The target was Stage V sporulation protein S from Paenibacillus.

Target sequence: MITICRISTHSNPVDAAQRIANVIRKCGVIELQAVGDNAISKAVKAVAIAQKSIVHNVDMVCTPSFMVADSKGDKVAGMKIVVENR

Starting binder: MATKLEQLTALGLTIALYVVPKRDEDGEPYSLLDIYEVIDGEDFPYIRVTLTKEQGEFLIRVFARQ

In silico complex, binder last:
């Protein structure tokens, strides 16, 4: 089972980064999901911030992939980012 | 050829994000998302994420539109 964290246009990247760090420390892996340009940029920022607040001597691996989601009847491009402690 | 996506400051860190076009040994294109910590105006490597060429182009457009 993998923890899924949805990033929205209303998310705070710093708060999301703390959530990422906590889940990585506890579980070793998290999946981020973001739909739309604003959410995707926030997810990338959150990952960048989180890497400094996780552990200083652990490699963090990020695996992005495309996804398609429905948003109010429209097909919208999105991104998943799997972040793992290596 | 690197494209700077954004520089941001959070939690006492200054971080710079780039998309860097690359070619593999067979000449096939791909991209890197490079994440640097910026200290005193100098970029220090921190994370390098392998992307397809299309994922790199996508991120450039995403950051340009926000």
């Amino acid at each position: 089972m993998i923890t899924i964290c949805r990033i929205s246009t209303h998310s705070n990247p710093v708060d999301a980064a703390q959530r990422i760090a906590n889940v990585i420390r506890k579980c070793g892996v998290i999946e981020l999901q973001a739909v739309g340009d604003n959410a995707i940029s926030k997810a990338v920022k959150a990952v960048a911030i989180a890497q400094k607040s996780i552990v200083h001597n652990v490699d963090m691996v990020c695996t992005p992939s495309f996804m398609v989601a429905d948003s109010k009847g429209d097909k919208v491009a999105g991104m998943k980012i799997v972040v793992e402690n290596r | 050829m690197a494209t700077k996506l954004e520089q941001l400051t959070a939690l006492g860190l200054t971080i710079a994000l780039y998309v860097v076009p690359k070619r593999d040994e067979d000449g096939e294109p791909y991209s890197l998302l490079d994440i640097y910590e910026v200290i005193d105006g100098e970029d220090f490597p921190y994370i390098r994420v392998t992307l397809t060429k299309e994922q790199g182009e996508f991120l450039i457009r995403v950051f340009a539109r926000q």

All structures and binding changes described here were predicted by computation, and none was measured.

The first design made the replacement F58A in the binder's helix. The starting binder, which served as the baseline, had no reliable placement on the target, so Phe58 had no assignable partners. Carrying F58A, the binder was predicted to attach less firmly. Its placement remained uncertain, though losing the ring may have removed useful hydrophobic surface.

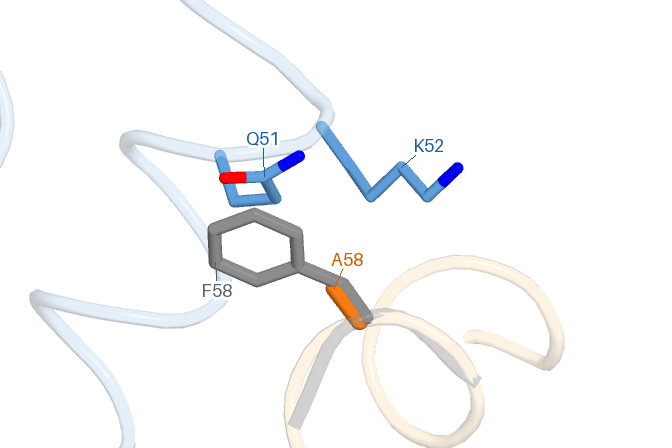
F58A near target Gln51 and Lys52, with the old binder laid onto the new pose; the old side chain is gray, the new one orange and target residues blue. Throughout, dashed lines are the polar contacts of just the one model drawn; a bond that most other predictions lack is treated as absent in the text.

L8D put a charge in the binder's first strand, where the contacts of Leu8 were undefined. This variant was expected to bind less avidly than the baseline. No dependable pose emerged, but aspartate would be costly to bury if the position faced a nonpolar surface.

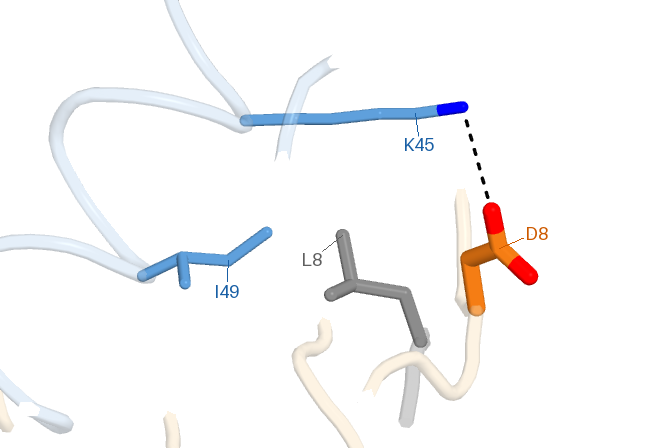
L8D with target Lys45 and Ile49.

L59Y placed a larger, aromatic side chain in the helix, replacing a leucine with no established partners. Predicted binding suffered. The complex was too uncertain to show why.

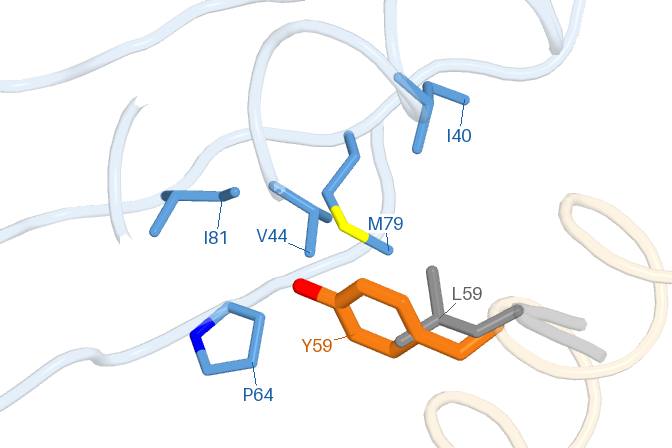
L59Y with target Ile40, Val44, Pro64, Met79 and Ile81.

R65L removed the charge of binder Arg65, near the end of the helix and likewise without known contacts. With leucine there, the binder was modelled as attaching less firmly. A lost electrostatic attraction was possible, but there was no trustworthy pose to confirm it.

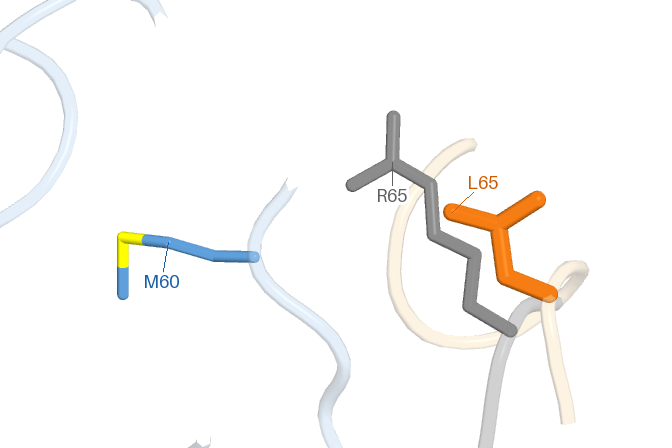
R65L near target Met60, with the old binder superimposed on the new pose.

V62R exchanged a small helix residue, whose partners were unresolved, for a long, charged one. The variant was predicted to bind less avidly than the baseline. It found no clear placement, leaving the effects of size and charge unseparated.

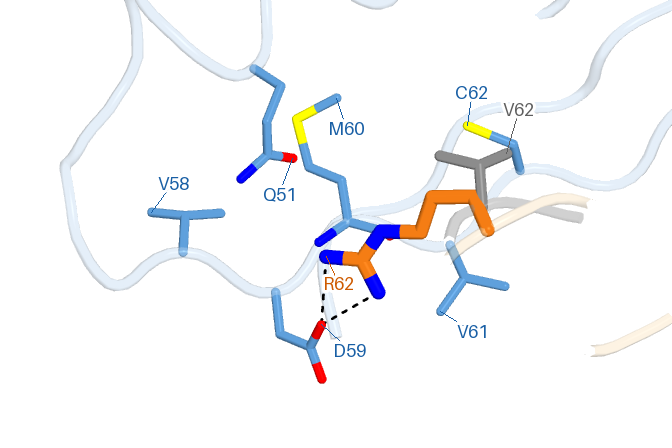
V62R with target Gln51, Val58, Asp59, Met60, Val61 and Cys62, the old binder overlaid on the new pose.

L33E introduced an acid into the third strand, where binder Leu33 had no defined contacts. Computed binding weakened, and the structure offered no explanation.

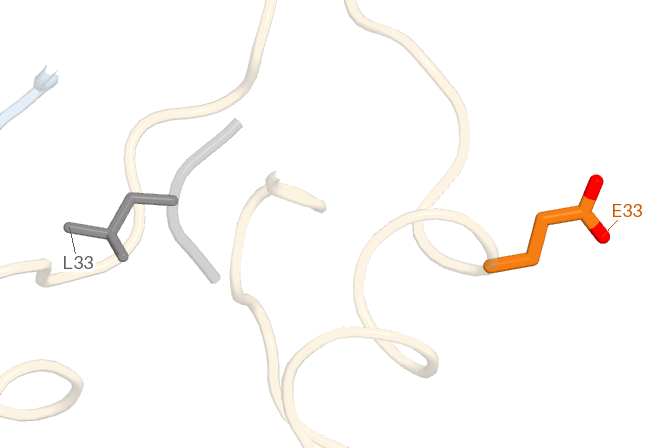
L33E, with the old binder laid onto the new pose and no target residue close enough to draw.

I15E replaced binder Ile15, a second-strand residue with undetermined partners. Carrying glutamate, the binder was expected to hold the target less firmly. Its pose stayed unsettled, so a need for nonpolar character here was only an inference.

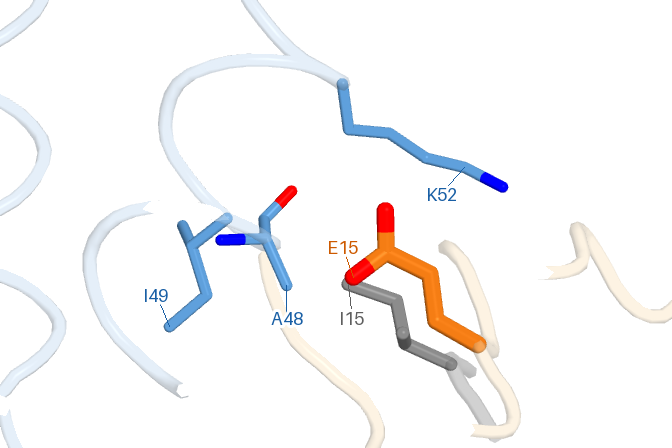
I15E with target Ala48, Ile49 and Lys52.

L33P returned to binder Leu33, still without assigned contacts. This variant was predicted to bind less avidly than the baseline and could not be placed reliably. Since glutamate also fared worse, leucine may have supported the binder's own fold.

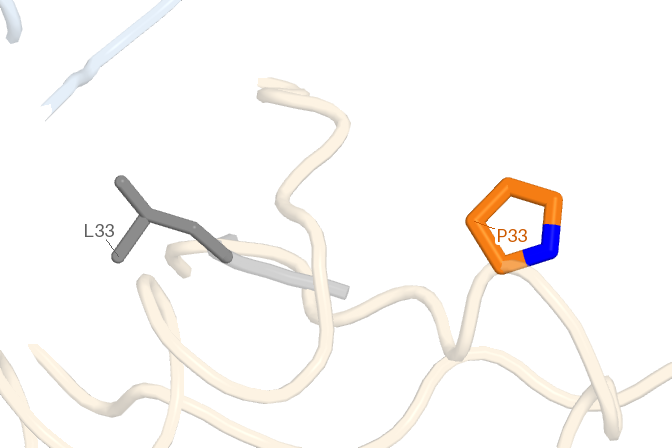
L33P, with the old binder superimposed on the new pose and no target residue within drawing range.

V62Y tried an aromatic ring in place of binder Val62, whose partners remained unknown. Modelled binding declined. The pose was again doubtful, although the tyrosine and arginine results together suggested limited room.

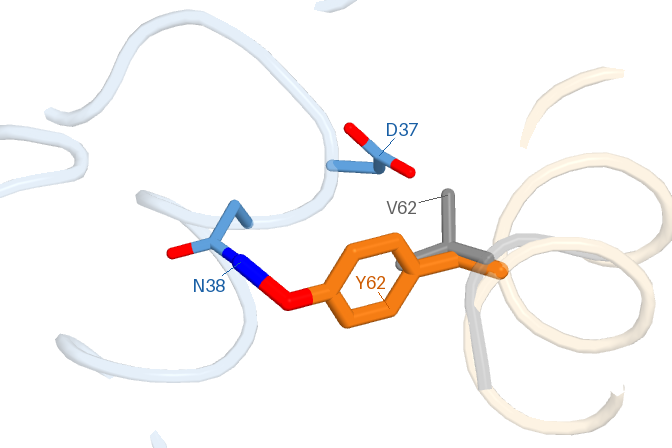
V62Y near target Asp37 and Asn38, with the old binder overlaid on the new pose.

Q66N shortened the binder's terminal Gln66, which had no dependable contacts, while keeping its amide. The binder was predicted to attach less firmly. Reduced reach was a plausible cause, but the uncertain complex could not establish it.

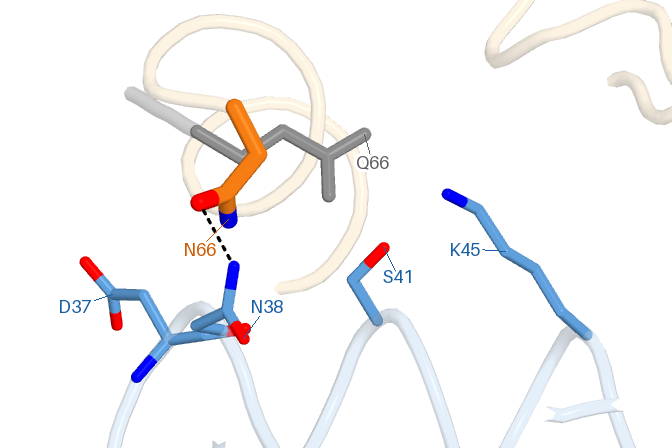
Q66N with target Asp37, Asn38, Ser41 and Lys45.

Y46I put a branched aliphatic side chain in the fourth strand, where binder Tyr46 had no assignable partners. The variant was expected to bind far more avidly than the baseline and took its place. The binder now adopted a well-defined pose, with Ile46 against target Gln51 and Lys52. Isoleucine favors strands, and it may have fitted the methylene groups of these polar residues better than a bulky phenol did.

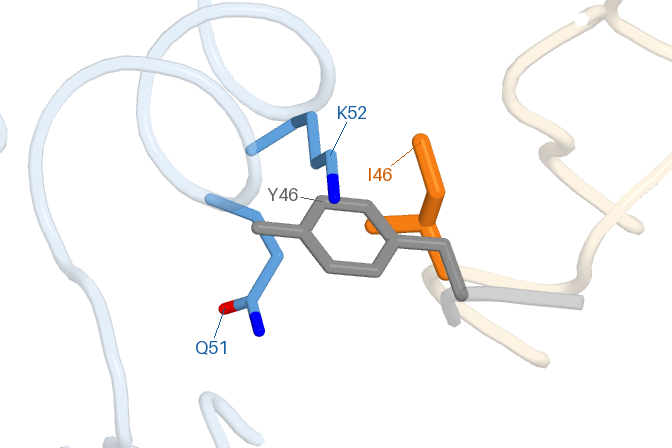
Y46I with target Gln51 and Lys52.

On the Y46I baseline, L8V shortened binder Leu8, which rested against target Lys45 and Ile49. Predicted binding suffered, and leucine was retained. Val8 made no persistent target contact, and binder Leu11 and Leu13 both lost their packing against target Ser53. Valine was probably too short to reach the surface. The earlier aspartate result also fitted a need for nonpolar bulk here.

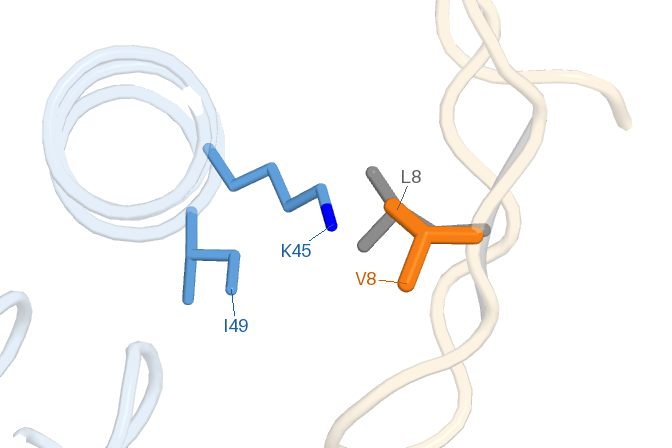
L8V with target Lys45 and Ile49.

F63L removed the ring of binder Phe63, a helix residue lying against target Ser41 and Val44. Carrying this replacement, the binder was modelled as attaching far less firmly, so the baseline stood. The defined pose disappeared. Leucine preserved hydrophobicity, which suggested that this patch of target helix needed the ring's size or flat shape.

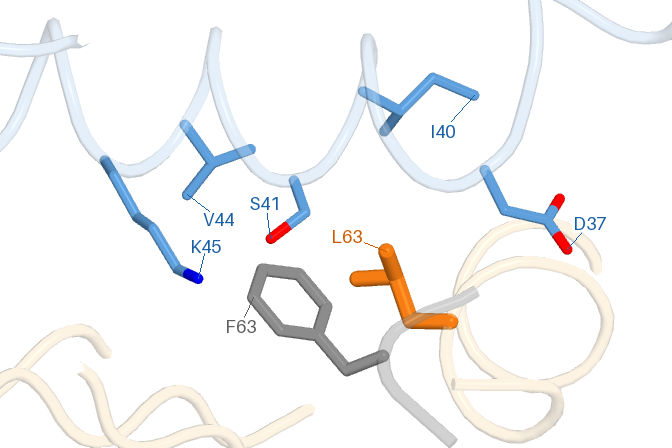
F63L with target Asp37, Ile40, Ser41, Val44 and Lys45.

I15F enlarged binder Ile15, which touched target Ala48 and Ile49. The variant was predicted to bind more avidly and became the baseline, with Y46I retained. Phe15 kept both partners and also reached target Lys52, although binder Leu11 lost contact with target Ser53. The ring probably covered more nonpolar surface around the small alanine, a role that glutamate would have filled poorly.

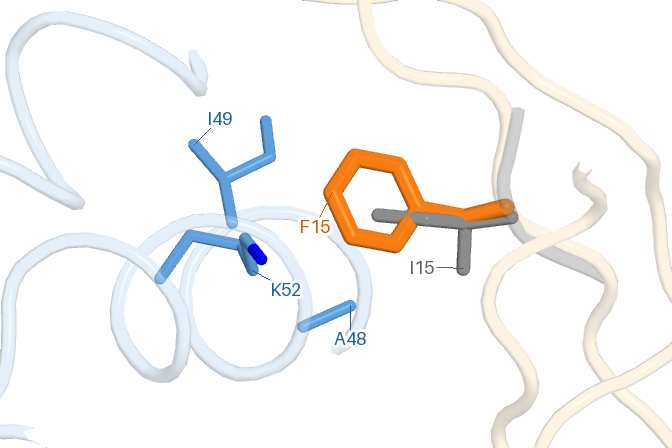
I15F with target Ala48, Ile49 and Lys52.

L59P put proline into the binder's helix, where Leu59 met target Met79. Computed binding fell sharply, and the replacement was dropped. The binder no longer had a reliable placement. Proline lacks the backbone amide hydrogen needed within a helix and probably distorted this one. Tyrosine had also fared worse than leucine, so side-chain fit may have mattered as well.

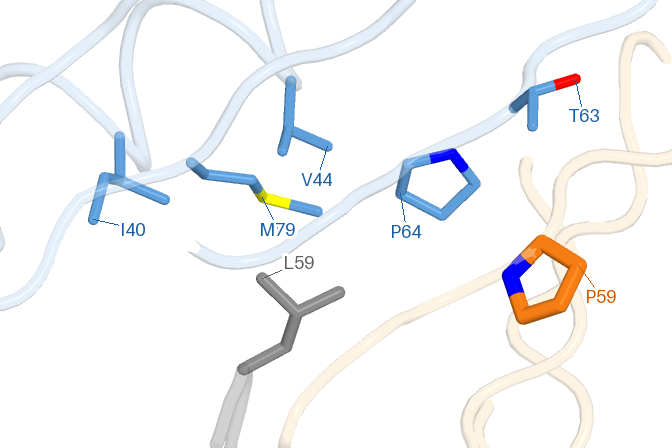
L59P laid onto the earlier design's pose, with target Ile40, Val44, Thr63, Pro64 and Met79.

L8F enlarged binder Leu8, which still lay against target Lys45 and Ile49. With phenylalanine there, the binder was predicted to attach far more firmly, and the replacement was kept. Phe8 had the same partners, but contacts shifted elsewhere. Binder Ile47 left target Val47 and Gln51 for Met60, while binder Glu54 and Gln55 gained packing against target Phe66 and Pro64, respectively. The ring may have filled the space beside the lysine's hydrocarbon stem better than leucine, valine or aspartate, reseating the binder. Local packing and the distant changes could not be credited separately.

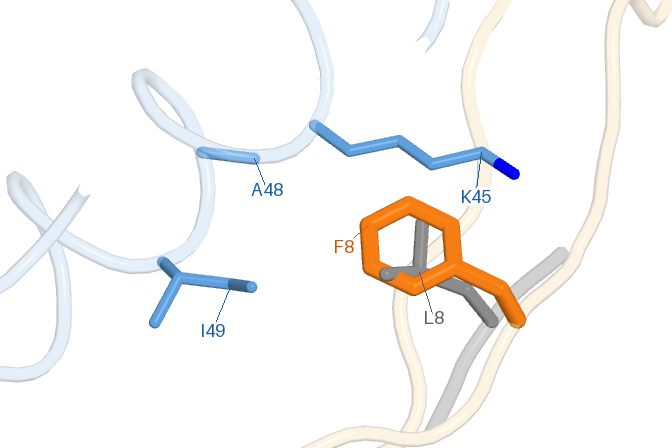
L8F with target Lys45, Ala48 and Ile49.

The best design combined Y46I, I15F and L8F. It had a confidently modelled interface and was predicted to bind far better than the starting binder.

Final binder: MATKLEQFTALGLTFALYVVPKRDEDGEPYSLLDIYEVIDGEDFPIIRVTLTKEQGEFLIRVFARQ

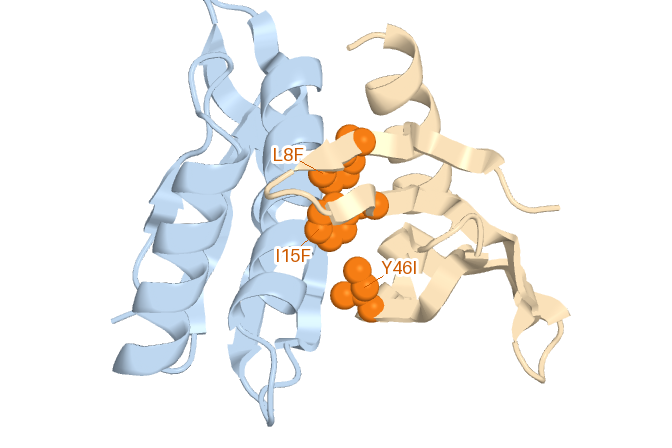
The whole final complex, with the target pale blue, the binder pale orange and the side chains changed by L8F, I15F and Y46I as orange spheres.

Overall, the predictions favored hydrophobic side chains of well-matched size along the target's helical surface. On the binder's strands, that meant aromatic rings at positions 8 and 15, together covering target Lys45, Ala48, Ile49 and Lys52, and a compact isoleucine at position 46 beside target Gln51. On the binder's helix, they favored Phe63 against target Ser41 and Val44, and Leu59 against target Met79. Binder Phe58 lay among target Ile40, Phe66, Ala77 and Met79, and the small Val62 met target Asp37 and Ile40, although replacements at these two positions were tried only without a reliable pose.

Polar contacts completed the modelled interface. Binder Glu6, Glu37 and Arg65 formed salt bridges with target Lys45, Lys52 and Asp37, respectively. Binder Gln55 hydrogen-bonded to the backbone of target Pro64, and binder Gln66 to target Ser41. Of these binder residues, only Arg65 and Gln66 were varied, and both were preferred to their replacements. The predictions argued against acids at binder positions 8, 15 and 33, smaller side chains at 8, 58 and 63, tyrosine at 46 and 59, bulky residues at 62, and proline in the third strand or the helix.